Changing a minibinder against a PEP-CTERM protein

The surface this binder covers is built largely from beta strands, rich in aromatic side chains and bordered by loops. It belongs to a PEP-CTERM sorting domain-containing protein from a Phycisphaerae bacterium. All structures and binding outcomes here are computed, not measured.

Target sequence: MSPKILMAMIAVVCSGSTAALADGSIEFDLGGPFFGSEITVLGEFSAGAENAGAEITGIEWSDLSLVTYDNVGVPYYGSEALIGISAVDADGADSAFWYFPFPDANYQGTEDNPIVQDETQSFNLEGYGLHLDASGGIAALLTASWDDTSGLPAGEWTSGTIKIFFNKIPAPGSLVLLGIAGLTGLGRRRRA

Starting binder, 64 residues: MPNLAIIISLGGKRKVYVLDPDDPDYEDVLEIDDDDDDEDELEEFLEGFPEPVRRFLRRFLRRR

The two are predicted to dock like this:
């Protein structure tokens, strides 16, 4: 792996002197099992402490692939899998964003026929009071909406790319422009 | 309402947004103070949502 070409992507994560160029995002991959009995911490991801308290402004997800299980004769469906982001509010107290990536998938994903979404989708999170924590990061969380009491996984993410956007430093003029011009144009595209 | 997004703030007040990534005008909001009325208000708020969403929101909102 060449350190220079991939260092542009890794330098965003490693931040320091390149943080000003890599303004505004944390990227991570989904993977591994999740459970109805608990919230699984997939990982903790940081853009560096200089970004502590930065406002989270958006989320993108793409290349999703999900398998769900039937441990006790009642299967988990795609509509019951959740992805969460643990963050803080403007006062530094715990806050979170959760969503159902497949809310209409009232069926299982299987290893041979997983529930998938290849296209990039996004959501505007500006103004909801979500901020990076004191380390300049977030925790990625996985769960299911119910617990089959088996103690076994509800399912497994076999792929997925999540990107969290944030503002590094709001300037007074930028805040006025955001209030007037509206970042809303970025968050509403789509494809259906 | 296929792609619901849920935001829960735990600082000072609990505030829940139920959003739809495919409909940017969609927004349901519940704000819960440290008040003893929140159980009835929660159940009324949840009435319109699918069972997976209701189960999940109860899990977080009743924890306190």
């Amino acid at each position: 792996m060449s350190p220079k070409i991939l260092m542009a992507m890794i330098a965003v994560v490693c931040s320091g002197s390149t943080a000003a160029l890599a303004d505004g995002s944390i990227e991570f991959d989904l993977g591994g099992p999740f459970f109805g009995s608990e919230i699984t911490v997939l990982g903790e991801f940081s853009a560096g402490a200089e970004n502590a308290g930065a406002e989270i402004t958006g989320i993108e997800w793409s290349d999703l692939s999900l398998v769900t299980y039937d441990n006790v004769g009642v299967p988990y469906y795609g509509s019951e899998a959740l992805i969460g982001i643990s963050a803080v509010d403007a006062d530094g107290a715990d806050s979170a964003f959760w969503y159902f990536p497949f809310p209409d998938a009232n069926y299982q994903g299987t290893e041979d026929n997983p529930i998938v979404q290849d296209e990039t989708q996004s959501f505007n999170l500006e103004g909801y009071g979500l901020h990076l924590d004191a380390s300049g990061g977030i925790a990625a969380l996985l769960t299911a909406s119910w617990d089959d009491t088996s103690g076994l996984p509800a399912g497994e993410w076999t792929s997925g790319t999540i990107k969290i956007f944030f503002n590094k430093i709001p300037a007074p003029g930028s805040l006025v422009l955001l209030g007037i011009a509206g970042l809303t144009g970025l968050g509403r595209r789509r494809r259906a | 309402m296929p792609n619901l997004a849920i935001i829960i703030s735990l600082g000072g007040k609990r505030k829940v947004y139920v959003l739809d990534p495919d409909d940017p005008d969609y927004e349901d909001v519940l704000e819960i103070d440290d008040d003893d009325d929140d159980e009835d208000e929660l159940e009324e708020f949840l009435e319109g949502f699918p069972e997976p969403v209701r189960r999940f929101l109860r899990r977080f909102l009743r924890r306190r």

At the start, the binder's first strand rests against target W98 and P103, and its second against F123 and Y128. Its second helix sets F56 among target L82, W98 and F100. Each variant is made from the baseline, the best design so far.

1. What does N3F/Y17P/R59W do? Result: it is predicted to bind worse. In the baseline, binder N3 touches target P103, binder Y17 lies against target Y128, and binder R59 hydrogen-bonds to target T143 and A144. The variant cannot be placed reliably on the target. Proline may disrupt the second strand, but no single change can be blamed.

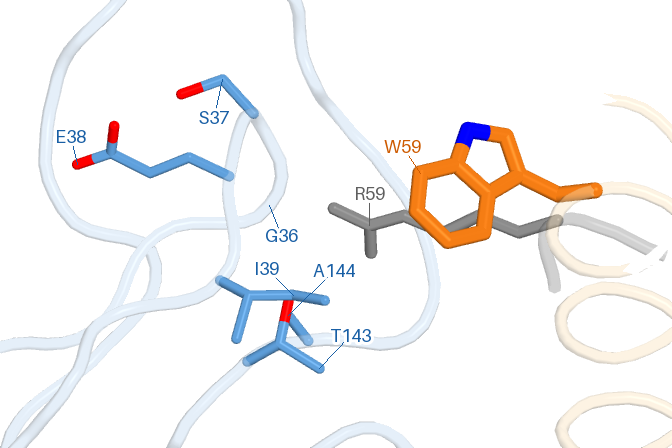
R59W, with the variant laid onto the earlier pose near target G36, I39, T143 and A144; the old side chain is gray, the new one orange and target residues blue. Dashes in these pictures mark polar contacts in a single prediction; the text counts only contacts that most of the models share.

2. What happens with L4V, in the first strand? Result: it comes out far ahead in the prediction and becomes the baseline. Leucine only grazes target Y99, F100 and P103, and valine grazes just P103. These contacts do not explain the gain, though valine's preference for strands may contribute.

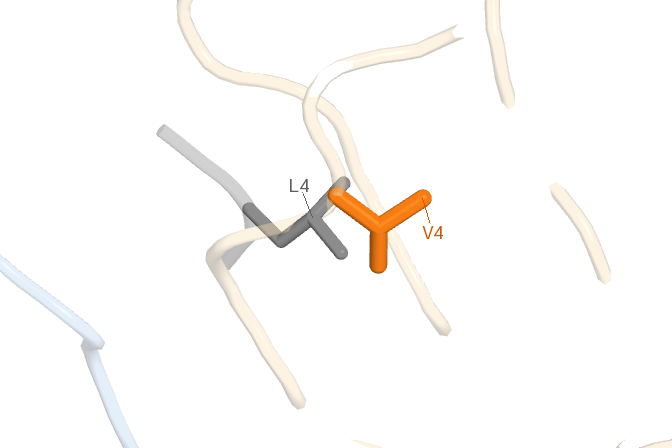
L4V, with no target residue close enough to draw.

3. How does the charge reversal E27R fare? Result: predicted binding is worse. The glutamate in this binder loop brushes target Y128, while arginine settles against it. The closer contact does not account for the decline.

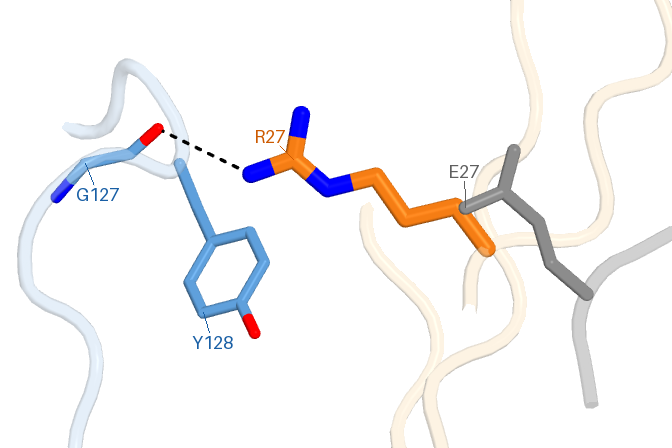
E27R beside target G127 and Y128.

4. What about P21Q, in a binder loop? Result: it is predicted to bind better and is kept. Proline rests on target F123. Glutamine retains that contact, reaches target W61 and hydrogen-bonds to Q121, so its broader reach plausibly helps.

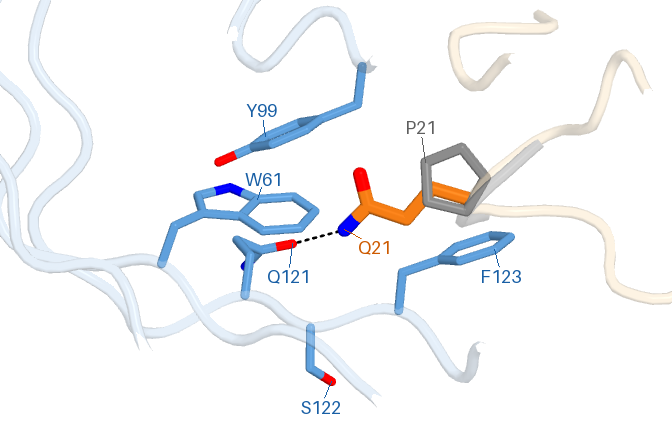
P21Q among target W61, Y99, Q121 and F123.

5. What does I8T/Q21V/F60Y bring? Result: it comes out ahead in the prediction, and all three changes carry forward. In the first strand, I8 sits against target L130, whereas T8 only skims the surface. Binder V21 gives up the hydrogen bond to target Q121 but nestles among W61, Y99 and F123, an aromatic patch suited to a nonpolar side chain. In the second helix, Y60 keeps phenylalanine's contact with target W98 and adds I39. The binder also shifts, bringing its N3 against target F100 and its S9 backbone into a hydrogen bond with target D89. The credit cannot be assigned to any one change.

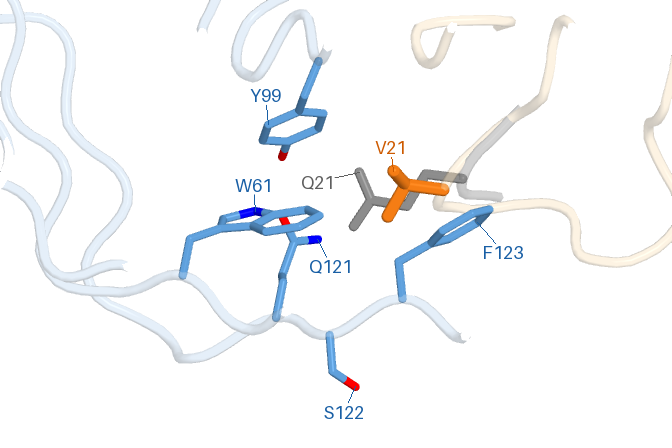
Q21V among target W61, Y99, Q121 and F123.

6. Does L19K, in the second strand, make a difference? Result: the prediction is about level, so leucine stays. Both side chains lie against target F123 and Y128, lysine presumably using its hydrocarbon stem. It adds a hydrogen bond to Y128, perhaps offset by those the second helix loses to target S145 and W146.

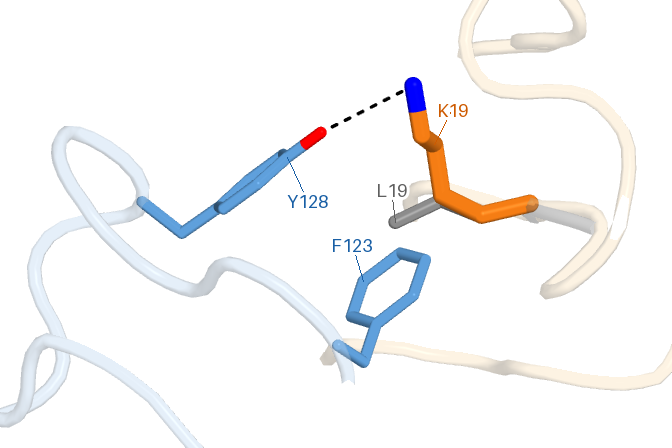
L19K beside target F123 and Y128.

7. How does M1G/N3I/A5V compare? Result: it falls behind in the prediction. Glycine loosens methionine's contact with target P103 and D104. Binder I3 keeps the backbone pairing with target F100 but lacks asparagine's side-chain hydrogen bond, while V5 pairs with target W98 as alanine does. Nearby contacts also rearrange, and this variant alone cannot separate the causes.

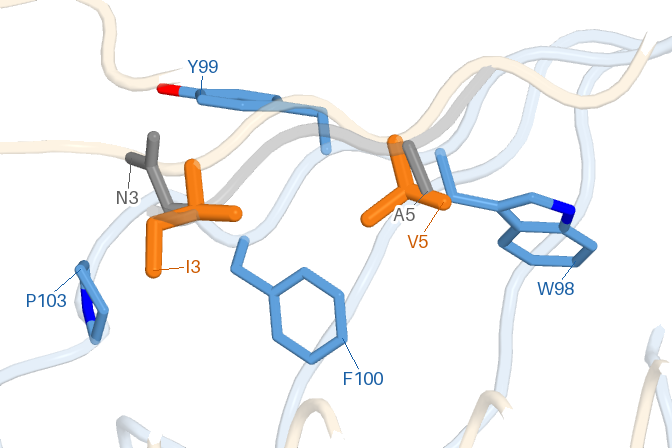
N3I/A5V alongside target W98, Y99, F100 and P103.

8. What does N3I do alone? Result: it is predicted to bind worse. Isoleucine still touches target F100 and P103, but its side chain cannot hydrogen-bond to the F100 backbone. That loss is a likely cause, although the bond from binder S9 to target D89 also disappears. New contacts from binder P2 apparently do not compensate.

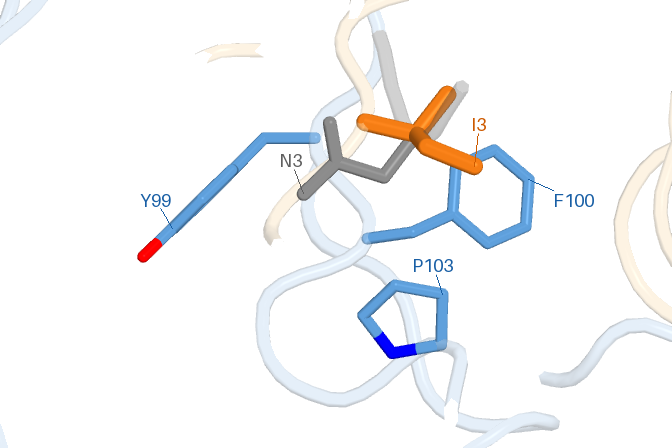
N3I near target Y99, F100 and P103.

9. What follows from R59M, in the second helix? Result: predicted binding is essentially unchanged, and arginine stays. Its hydrogen bonds to the target backbone at G36, A144 and W146 give way to methionine resting on target D147. Those bonds may be worth little when water competes for them, or the new contact may make up the difference.

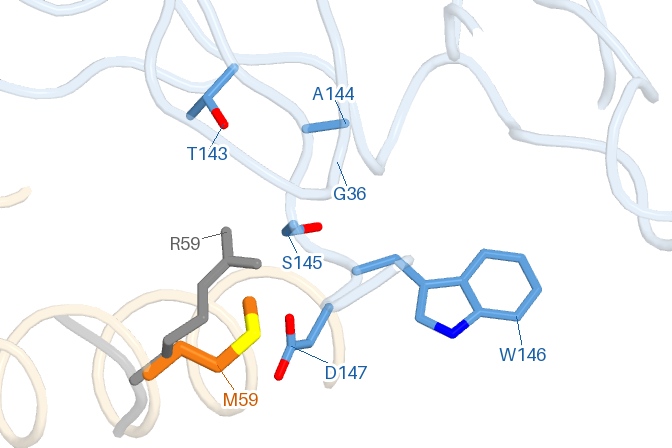
R59M near target G36, A144, W146 and D147.

10. Where does N3I/A5V/D28Y land? Result: it comes out behind in the prediction. Binder position 3 again loses its side-chain bond to target F100, and position 5 keeps its backbone pairing with target W98. In the third strand, Y28 reaches target R190, where aspartate has no lasting contact. The outcome is consistent with N3I alone.

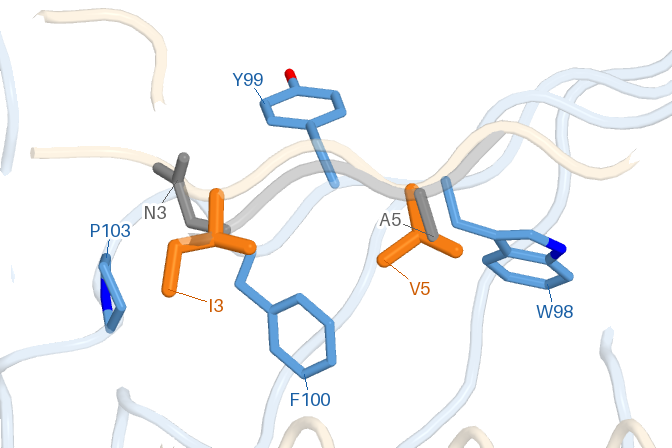
N3I/A5V beside target W98, Y99, F100 and P103.

11. Does D40E, in the first helix, matter? Result: it roughly ties in the prediction and is not kept. The charge is the same, and neither side chain makes steady contact with the target.

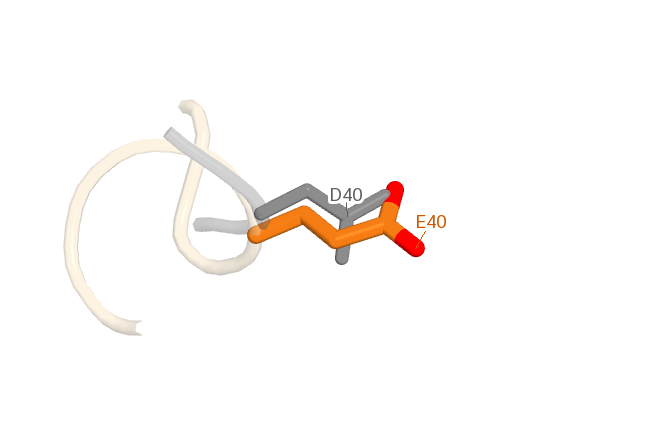
D40E, with no target residue near enough to show.

12. What is the effect of I7A, in the first strand? Result: the variant is predicted to bind worse. Backbone pairing with target A96 survives, but hydrogen bonds from elsewhere in the binder to target D89, Y128 and S145 vanish. The larger, strand-favoring isoleucine may help hold the binder in position.

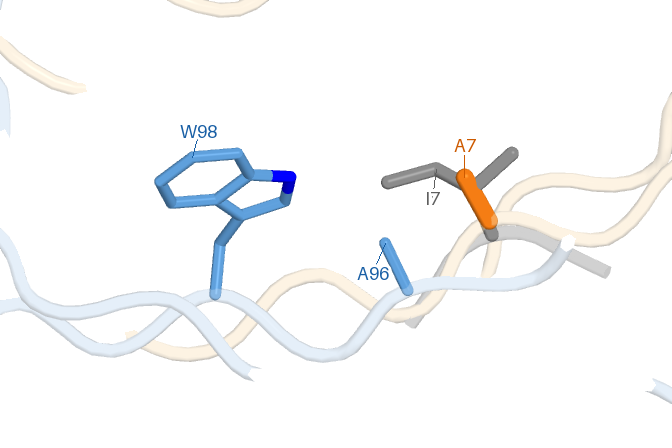
I7A beside target A96 and W98.

13. How about R63D, near the end of the second helix? Result: predicted binding stays about the same, and the baseline stands. Neither residue engages the target consistently, which may be why reversing the charge matters so little.

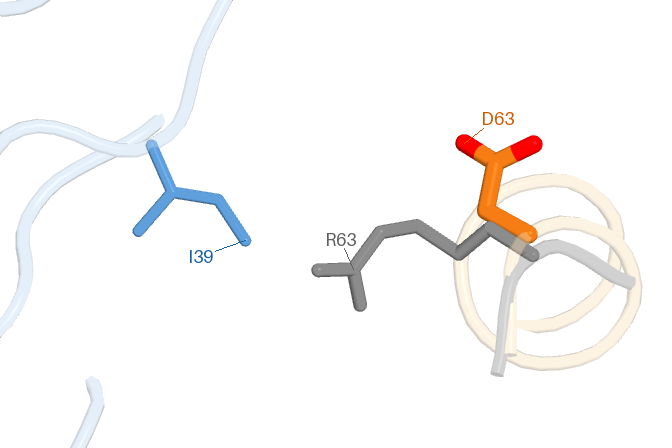
R63D near target I39.

14. What does I6D do in the first strand? Result: it comes out far behind in the prediction. Isoleucine tucks against target F97, Y128 and L130, while aspartate merely brushes S95 and A96. Binder N3 also loses its backbone pairing with target F100. Burying a charge in this oily patch is probably costly enough to unsettle the strand.

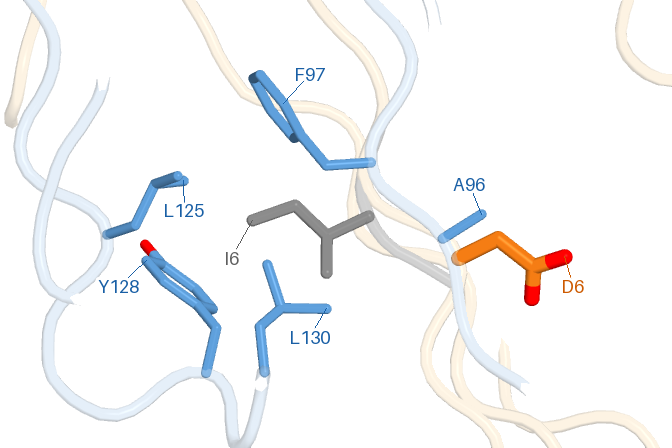
I6D with target A96, F97, L125, Y128 and L130.

15. How does N3E fare? Result: it is predicted to bind far worse. Glutamate keeps contact with target P103 but loses both the backbone and side-chain hydrogen bonds to F100. Binder F56 also parts from target F100. Like isoleucine, charged glutamate lacks asparagine's side-chain donor, and its charge may be a further burden against this acidic target.

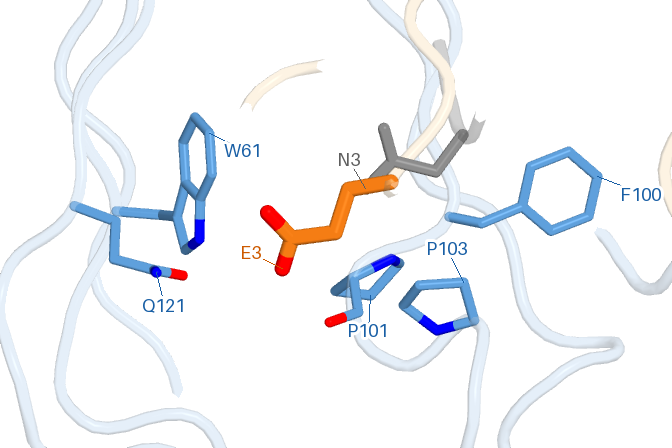
N3E, with the old binder laid onto the new pose near target W61, F100, P101, P103 and Q121.

16. What comes of L10V, in the first strand? Result: the prediction is about even, so leucine remains. Leucine leans on target D91, while valine makes no lasting contact. A nonpolar side chain against an acidic loop residue probably contributes little.

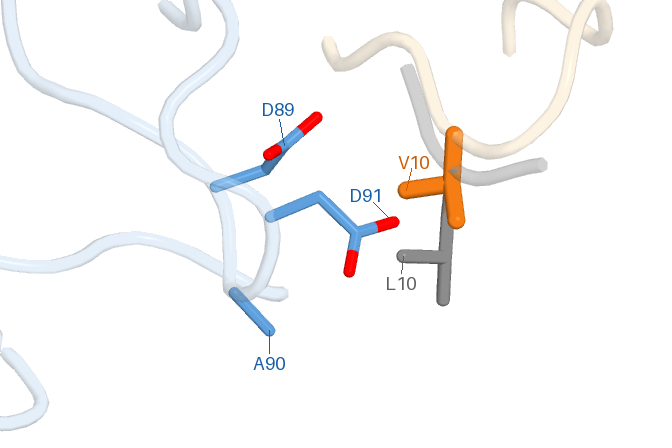
L10V near target D89, A90 and D91.

The best design overall is variant 5, which carries L4V/I8T/P21V/F60Y relative to the start. It is predicted to bind far better than the starting binder, and its interface is modelled with confidence.

Final sequence: MPNVAIITSLGGKRKVYVLDVDDPDYEDVLEIDDDDDDEDELEEFLEGFPEPVRRFLRRYLRRR

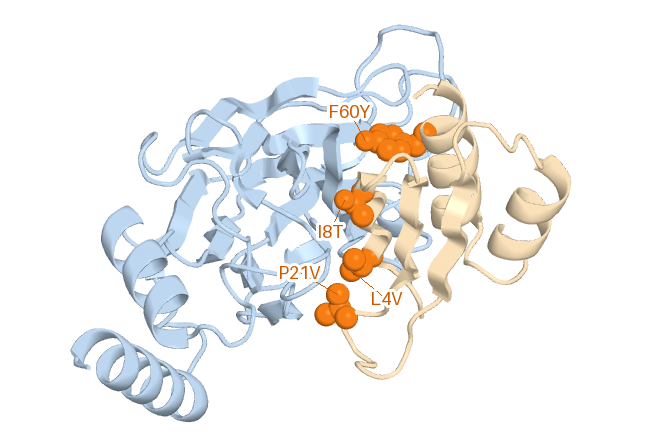
The final complex, with the target pale blue, the binder pale orange and side chains that differ from the start as orange spheres.

The predictions favor a binder strand that pairs with the target's own, joining binder positions 3, 5 and 7 to the backbone of target F100, W98 and A96. Along it, they prefer asparagine at 3 for its side-chain hydrogen bond, valine over leucine at 4, a hydrophobic residue at 6 against target F97, Y128 and L130, and isoleucine over alanine at 7.

Around that strand, the favored design covers aromatic patches. Binder Y17 and L19 meet target Y128, with lysine also tolerated at 19, and binder V21 meets target W61, Y99 and F123. From the second helix, F56 and Y60 both lie against target W98. F56 is never varied, and T8, V21 and Y60 are supported only as a group. Binder positions 10, 40, 59 and 63 tolerate the changes tried. The predictions argue against isoleucine at 3, arginine at 27 and, most strongly, an acidic side chain at 3 or 6.